# Reading an antibody interface with a signal recognition particle protein

Our starting design is an antibody Fv facing a largely helical surface on a signal recognition particle protein from Alphaproteobacteria. All structures and binding outcomes here are computed predictions, never assay measurements.

Target: MRWLVPLLLCTYATAGAAQDLKSMTLANELGSVLASEELCDLSYNQSAIAAFIEKRVKADDLGFATNLRMMTAGQEFQLKGISASSKTAHCAQIRRVAKAYGFVS

Starting design: VH: QVQLVQSGAEVKKPGASVKVSCKASGYTYTLYAIHWVRQAPGQGLEWMGRILFLDGATKYAPRLQDRVTMTRDTSTSTVYMELSSLRSEDTAVYYCARTFMSGENYWGQGTTVTVSS VL: DVVMTQSPLSLPVTLGQPASISCKSSQSVNPYTPPQTLNWFQQRPGQSPRRLIYEISKRDSGVPDRFSGSGSGTDFTLKISRVEAEDVGVYYCMQKVNHRWTFGQGTRLEIK

This is the structural model for those sequences.
Amino acid sequence: MRWLVPLLLCTYATAGAAQDLKSMTLANELGSVLASEELCDLSYNQSAIAAFIEKRVKADDLGFATNLRMMTAGQEFQLKGISASSKTAHCAQIRRVAKAYGFVS
Amino acid sequence: QVQLVQSGAEVKKPGASVKVSCKASGYTYTLYAIHWVRQAPGQGLEWMGRILFLDGATKYAPRLQDRVTMTRDTSTSTVYMELSSLRSEDTAVYYCARTFMSGENYWGQGTTVTVSS
Amino acid sequence: DVVMTQSPLSLPVTLGQPASISCKSSQSVNPYTPPQTLNWFQQRPGQSPRRLIYEISKRDSGVPDRFSGSGSGTDFTLKISRVEAEDVGVYYCMQKVNHRWTFGQGTRLEIK
């Protein structure tokens, strides 16, 4: 009985850690794309962003929107001061990913 | 310290053009946007458009897009706004504002443009 | 086109009392991107505009903590907890959509 409670916490924590990593990875990837909208002269479809998230993020992941905003802000800071060549390469990739996500035509 | 210094006041006749400059002084990044906002006497703020400094990409307010042109000179860190076919209702203070995403928002001192016969 | 509607347009306030300015947008703000699109500006007499609030509720550098922003969807509010003499001026909300800026009409704050 008592060992089953620690075992359940162990398995739940392991499963939760894997789900948290998957959710954080998505927030980081999406944050880079969202941060680069103005930098790369793109105009995203706002309902497409919401639909993309609703399809991939569980309704009970209550921290996702906050984590996404934090990752987006972090990417804005990281992009500050990059070279013209780095901006060109970065925006070429962002345009491809934004199109694949359905944010642009 | 970033400062935006705009060119001096202008007096123009109807039908002329005006070109206002906005120069970033001090240490600056190249990945910023310059927005132009004007304010007629006693009136609110009207966005005119913006230019991305590095590649020169522009977006203009639809009401002004036929008359406004924004350019930049990367060698002098200067952005220009040109407004053609001036009318008396173009009398305003013209501001440049520098932004980098959400993290920066710097404003120039303003340039008064007076359009009178 | 986005329309930003402020109320009141004129706001006489007693020194030391709170003030509240409403801003309504004709276009709903996306909950995942709203921090980047809604701002508040102050313009003191004879001065250039100054950003006070960005991302709905974040104070810009050097802005006193008596200023706060809140709201969601189409409805946003700027509050000043205790109005000081230096707060006299015109306050504008602004929404960014597709890199375009749309300002409200402005609210003139005066000490009565």

Binder residues carry HC (heavy chain) or LC (light chain) and are numbered sequentially along each chain. Unprefixed residues belong to the target.

HC R50 and HC D55 form salt bridges with D41 and K87, while the third heavy loop rests against E76, L79 and K80. LC Y32 covers a hydrophobic patch of I53, A65 and L68. This is our working design until a variant improves on it.

## The surroundings of D41 and the helical face

Problem: HC L52 lies against D41. Would HC L52V be a step backward?

Solution: Yes, predicted binding worsens greatly. The complex cannot be modelled reliably, so no contacts are available to explain why the shorter, branched valine fares so badly.

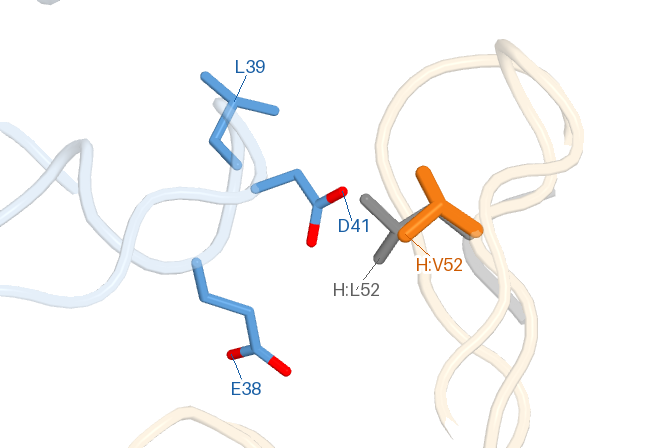
HC L52V is overlaid on the earlier pose, with the old side chain gray, the new one orange and target E38, L39 and D41 blue. These views use one predicted model apiece and draw its polar contacts as dashes; a bond that most other predictions lack is treated as absent in the text.

Problem: HC L52Y instead replaces that leucine beside D41 with an aromatic residue. Is this variant a weaker or stronger partner?

Solution: Weaker, the prediction suggests. Its placement is also uncertain, though leucine may fit this setting better than either a smaller or a larger group.

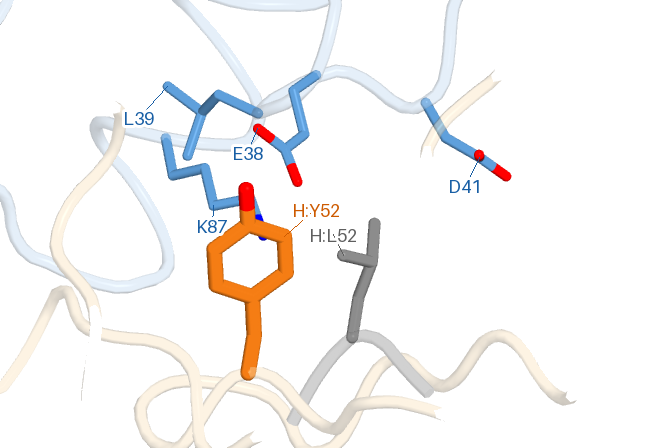
HC L52Y is shown with E38, L39, D41 and K87.

Problem: HC S102 hydrogen-bonds to E76, and LC Y32 covers the hydrophobic patch. If we introduce HC S102P and LC Y32T, should we expect improvement?

Solution: No, expect a steep decline, with no dependable structure. Proline cannot donate a hydrogen bond and threonine offers less surface than tyrosine, so either or both could be responsible.

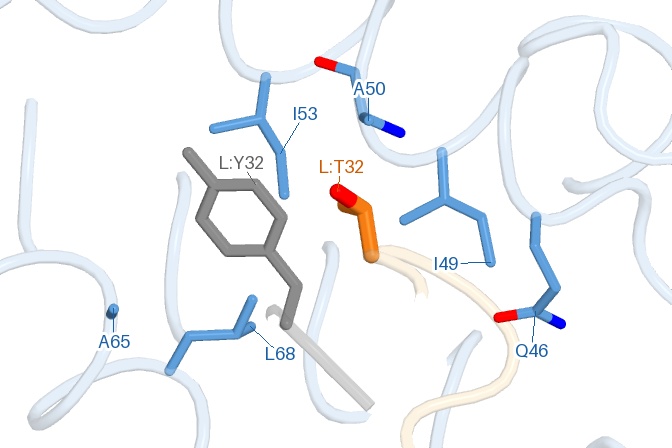
LC Y32T is overlaid on the earlier pose near I53, A65 and L68.

Problem: HC R50 pairs with D41. Can you judge whether HC R50K makes a better or worse binder?

Solution: A worse binder, by prediction. How it sits is unresolved, but since the charge is preserved, arginine's reach or hydrogen-bonding geometry may matter. We keep the starting design.

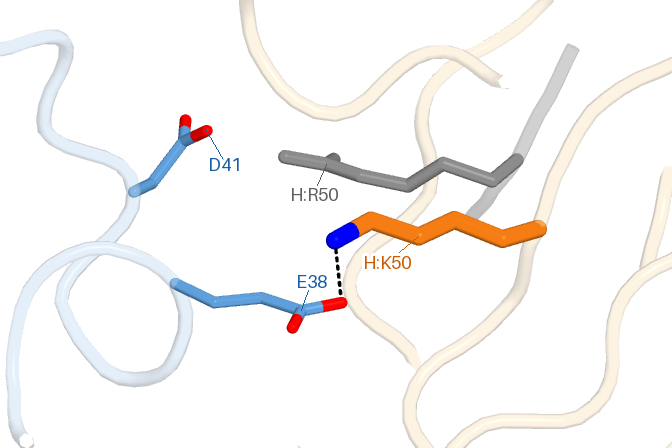
HC R50K is shown with E38 and D41.

## The surfaces at E37 and L79

Problem: LC P35 makes no consistent target contact. Would LC P35S set us back?

Solution: No, it is a predicted step forward, and joins the working design. Serine hydrogen-bonds to E37, probably helping by giving the carboxylate a donor that proline lacks.

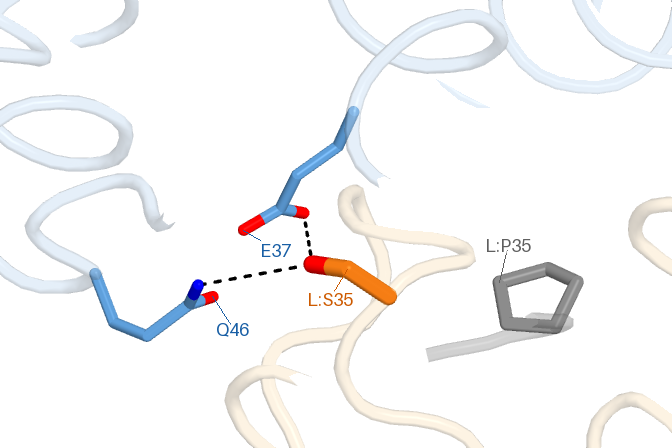
LC P35S appears near E37 and Q46, with the old binder overlaid on the new pose.

Problem: HC L31 touches L39, I82 and K87, while HC M101 touches A35, L39, E76 and L79. Do HC L31N and HC M101G together make a weaker or stronger partner?

Solution: Stronger, as modelled, and we keep both. Asparagine hydrogen-bonds to the L79 backbone and still meets I82, while glycine only grazes E38 and E76. HC L52 loses its packing with D41, and HC F100 with L79. The new bond or reduced crowding may outweigh these losses, but we cannot credit either substitution alone.

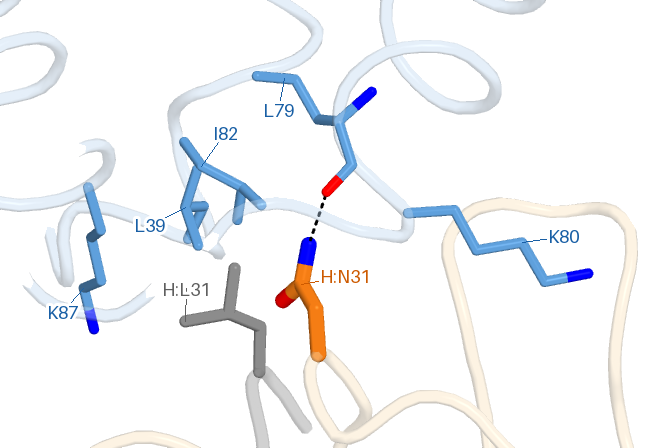
HC L31N is shown with L39, L79, I82 and K87.

Problem: HC N31 now holds that backbone bond, and HC A57 skims D41. Should we expect improvement from HC N31L with HC A57L?

Solution: No, expect a decline. HC L31 rests against L39, L79 and K80 without the bond, HC L57 only brushes D41 and K87, and LC N30 loses its hydrogen bond to Q46. Lost polar contacts are a plausible cause, though the two substitutions are not separated.

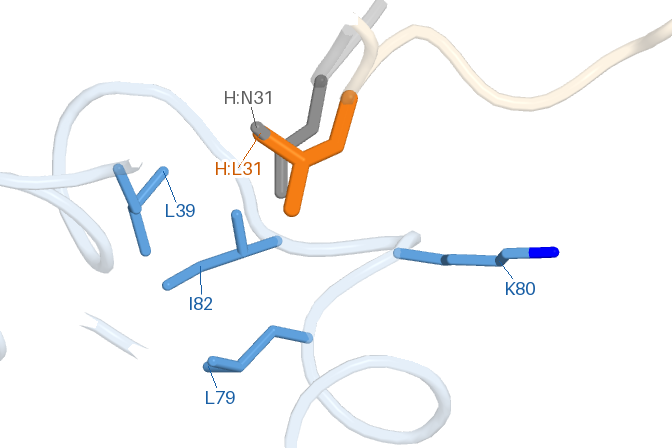
HC N31L is shown with L39, L79, K80 and I82.

Problem: HC Y29 lies against K80 and G81. Would you call HC Y29F a better or worse binder?

Solution: Neither; predicted binding stays comparable. Phenylalanine keeps the K80 contact, suggesting that the hydroxyl and the G81 contact add little. Tyrosine stays.

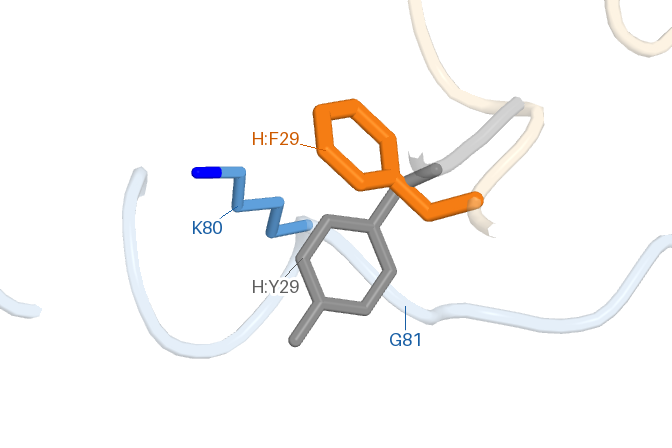
HC Y29F is shown with K80 and G81.

## The first light-chain loop

Problem: LC Q36 both touches and hydrogen-bonds to Q46. Would shortening it through LC Q36N be a step backward?

Solution: No, a computed step forward, which we keep. Asparagine makes the same contacts, so these do not explain the gain. Elsewhere LC E55 gains a salt bridge with R69 and LC T33 loses its bond to Q46, perhaps because the light chain settles differently.

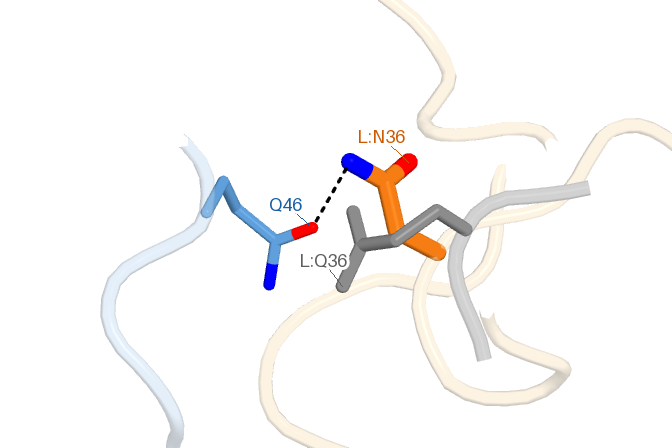
LC Q36N is shown with Q46.

Problem: LC P34 rests against R69 and T72. Is LC P34A a weaker or stronger partner?

Solution: Apparently neither, as modelled. Alanine has no persistent contact, so proline's packing seems to contribute little.

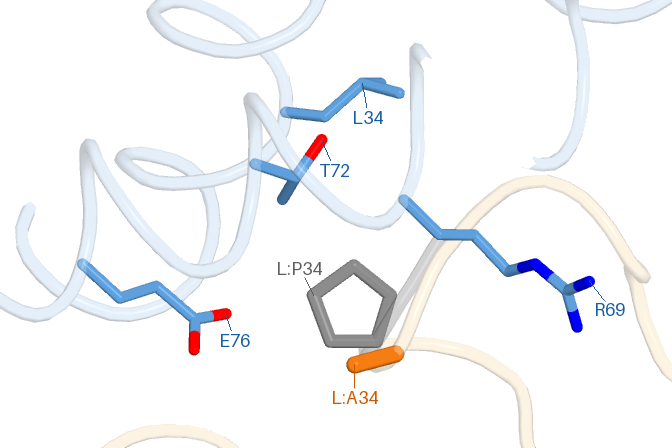
LC P34A is shown with target L34, R69, T72 and E76.

Problem: LC Y32 spans I53, A65 and L68. If we introduce LC Y32M, should the binder improve?

Solution: No, expect no meaningful change. Methionine retains A65 and L68 but not I53, and LC N30 loses its bond to Q46. A long, flexible hydrophobic group can apparently stand in for the ring.

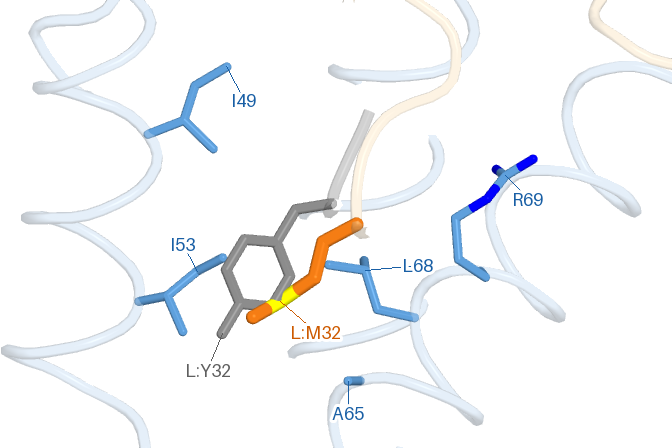
LC Y32M is shown with I53, A65 and L68.

Problem: Return to LC P34, still against R69 and T72. Could you assess whether the polar LC P34Q is better or worse?

Solution: Neither; the prediction is comparable. Glutamine only brushes R69, T72, A73 and E76, again suggesting a tolerant position.

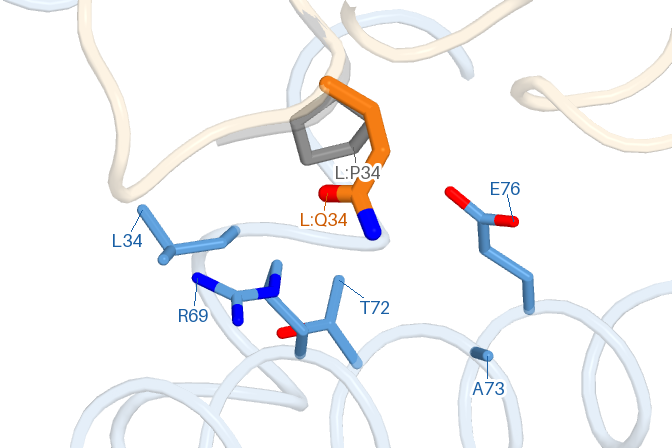
LC P34Q is shown with R69, T72, A73 and E76.

## The neighbours of E38

Problem: HC F100 leans on E76 and K80. Would HC F100N be a setback?

Solution: No, the prediction is more like standing still. Asparagine merely grazes E38. HC N31 gains packing with L79 while LC E55 approaches the similarly charged E76, so gains and losses may cancel.

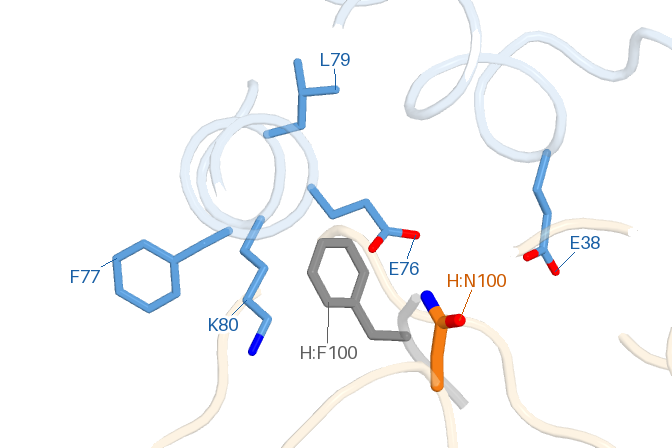
HC F100N is shown with E38, E76, L79 and K80.

Problem: HC L52 now only skims E38, L39 and K87. Is HC L52N a weaker or stronger partner?

Solution: Neither, it appears from the prediction. Asparagine brushes K87. LC T33 replaces LC S35 in bonding to E37, LC N30 gains packing with Q46, and the LC E55 bridge to R69 disappears. Unlike valine and tyrosine earlier, asparagine replaces a leucine already away from D41, which may explain the tolerance.

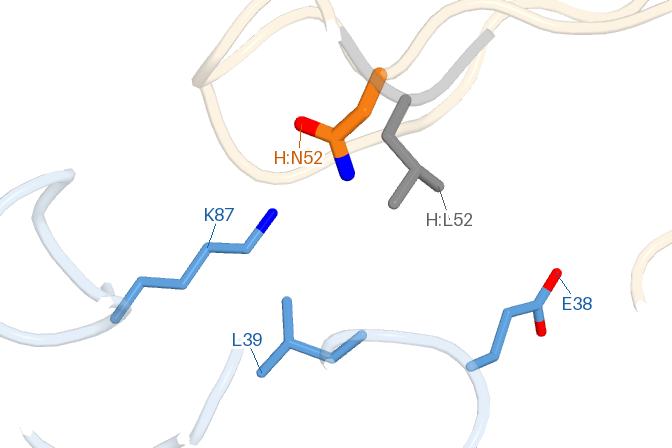
HC L52N is shown with E38, L39 and K87.

Problem: LC K96 forms a salt bridge with E38. Should we expect LC K96R to improve the binder?

Solution: No, expect much the same. Arginine keeps the bridge, so either positive group seems adequate. The working design is unchanged since LC Q36N.

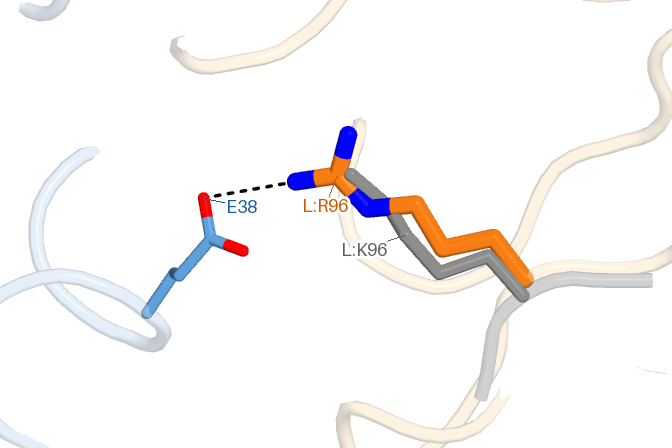
LC K96R is shown with E38.

## The helical face from A65 to F77

Problem: LC Y32 covers its hydrophobic patch and LC E55 pairs with R69. Can you decide whether LC Y32T with LC E55I makes a better or worse binder?

Solution: A worse binder, as computed. Threonine reaches only A65, isoleucine scarcely meets R69, and LC N30 and LC N36 lose their bonds to Q46. New packing elsewhere, on target L34, D41 and L79, apparently cannot compensate. Both designs containing LC Y32T decline, which casts suspicion on poor coverage of the patch, but neither isolates it.

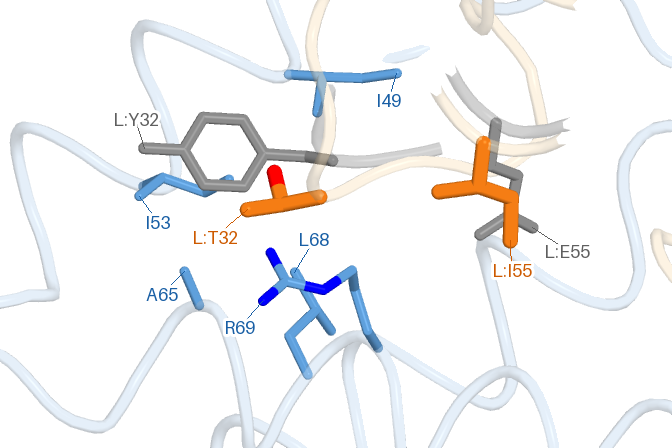
LC Y32T and LC E55I are shown with I53, A65, L68 and R69.

Problem: HC G103 has no lasting target contact. Would HC G103L be a step backward?

Solution: No, a predicted step forward, and we keep it. Leucine settles against E76 and F77, while HC L52, HC F100 and HC E104 gain packing with D41, L79 and K80, respectively. The added burial probably outweighs what is lost: HC N31's contact with I82, LC S35's bond to E37 and LC E55's bridge to R69.

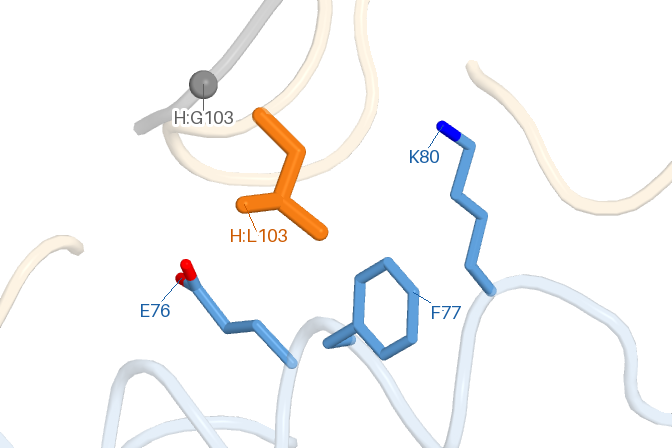
HC G103L is shown with E76, F77 and K80.

## The whole interface

The best design carries HC L31N, HC M101G, HC G103L, LC P35S and LC Q36N. It is predicted to bind far better than the start, with a confidently modelled interface.

Final design: VH: QVQLVQSGAEVKKPGASVKVSCKASGYTYTNYAIHWVRQAPGQGLEWMGRILFLDGATKYAPRLQDRVTMTRDTSTSTVYMELSSLRSEDTAVYYCARTFGSLENYWGQGTTVTVSS VL: DVVMTQSPLSLPVTLGQPASISCKSSQSVNPYTPSNTLNWFQQRPGQSPRRLIYEISKRDSGVPDRFSGSGSGTDFTLKISRVEAEDVGVYYCMQKVNHRWTFGQGTRLEIK

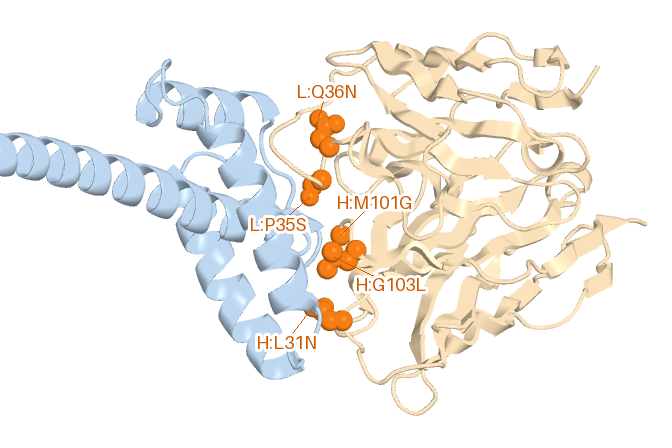
The final complex shows the target in pale blue, the binder in pale orange and the substituted side chains as orange spheres.

What does this target want? The predictions favor complementary charges: HC R50 and HC K59 at D41, HC D55 at K87, HC E104 at K80, and lysine or arginine at LC 96 facing E38. They favor substantial nonpolar surface on the helices, with tyrosine or methionine at LC 32 and leucine at HC 103. Small polar groups suit LC 35 and LC 36, near E37 and Q46. Asparagine at HC 31, bonding to the L79 backbone, is favored in combination with glycine at HC 101.

They argue against lysine at HC 50, against valine or tyrosine at HC 52 in the starting context, and against the combinations containing threonine at LC 32. Not every contact needs protecting, since HC 29, HC 100 and LC 34 each give up packing with little predicted effect.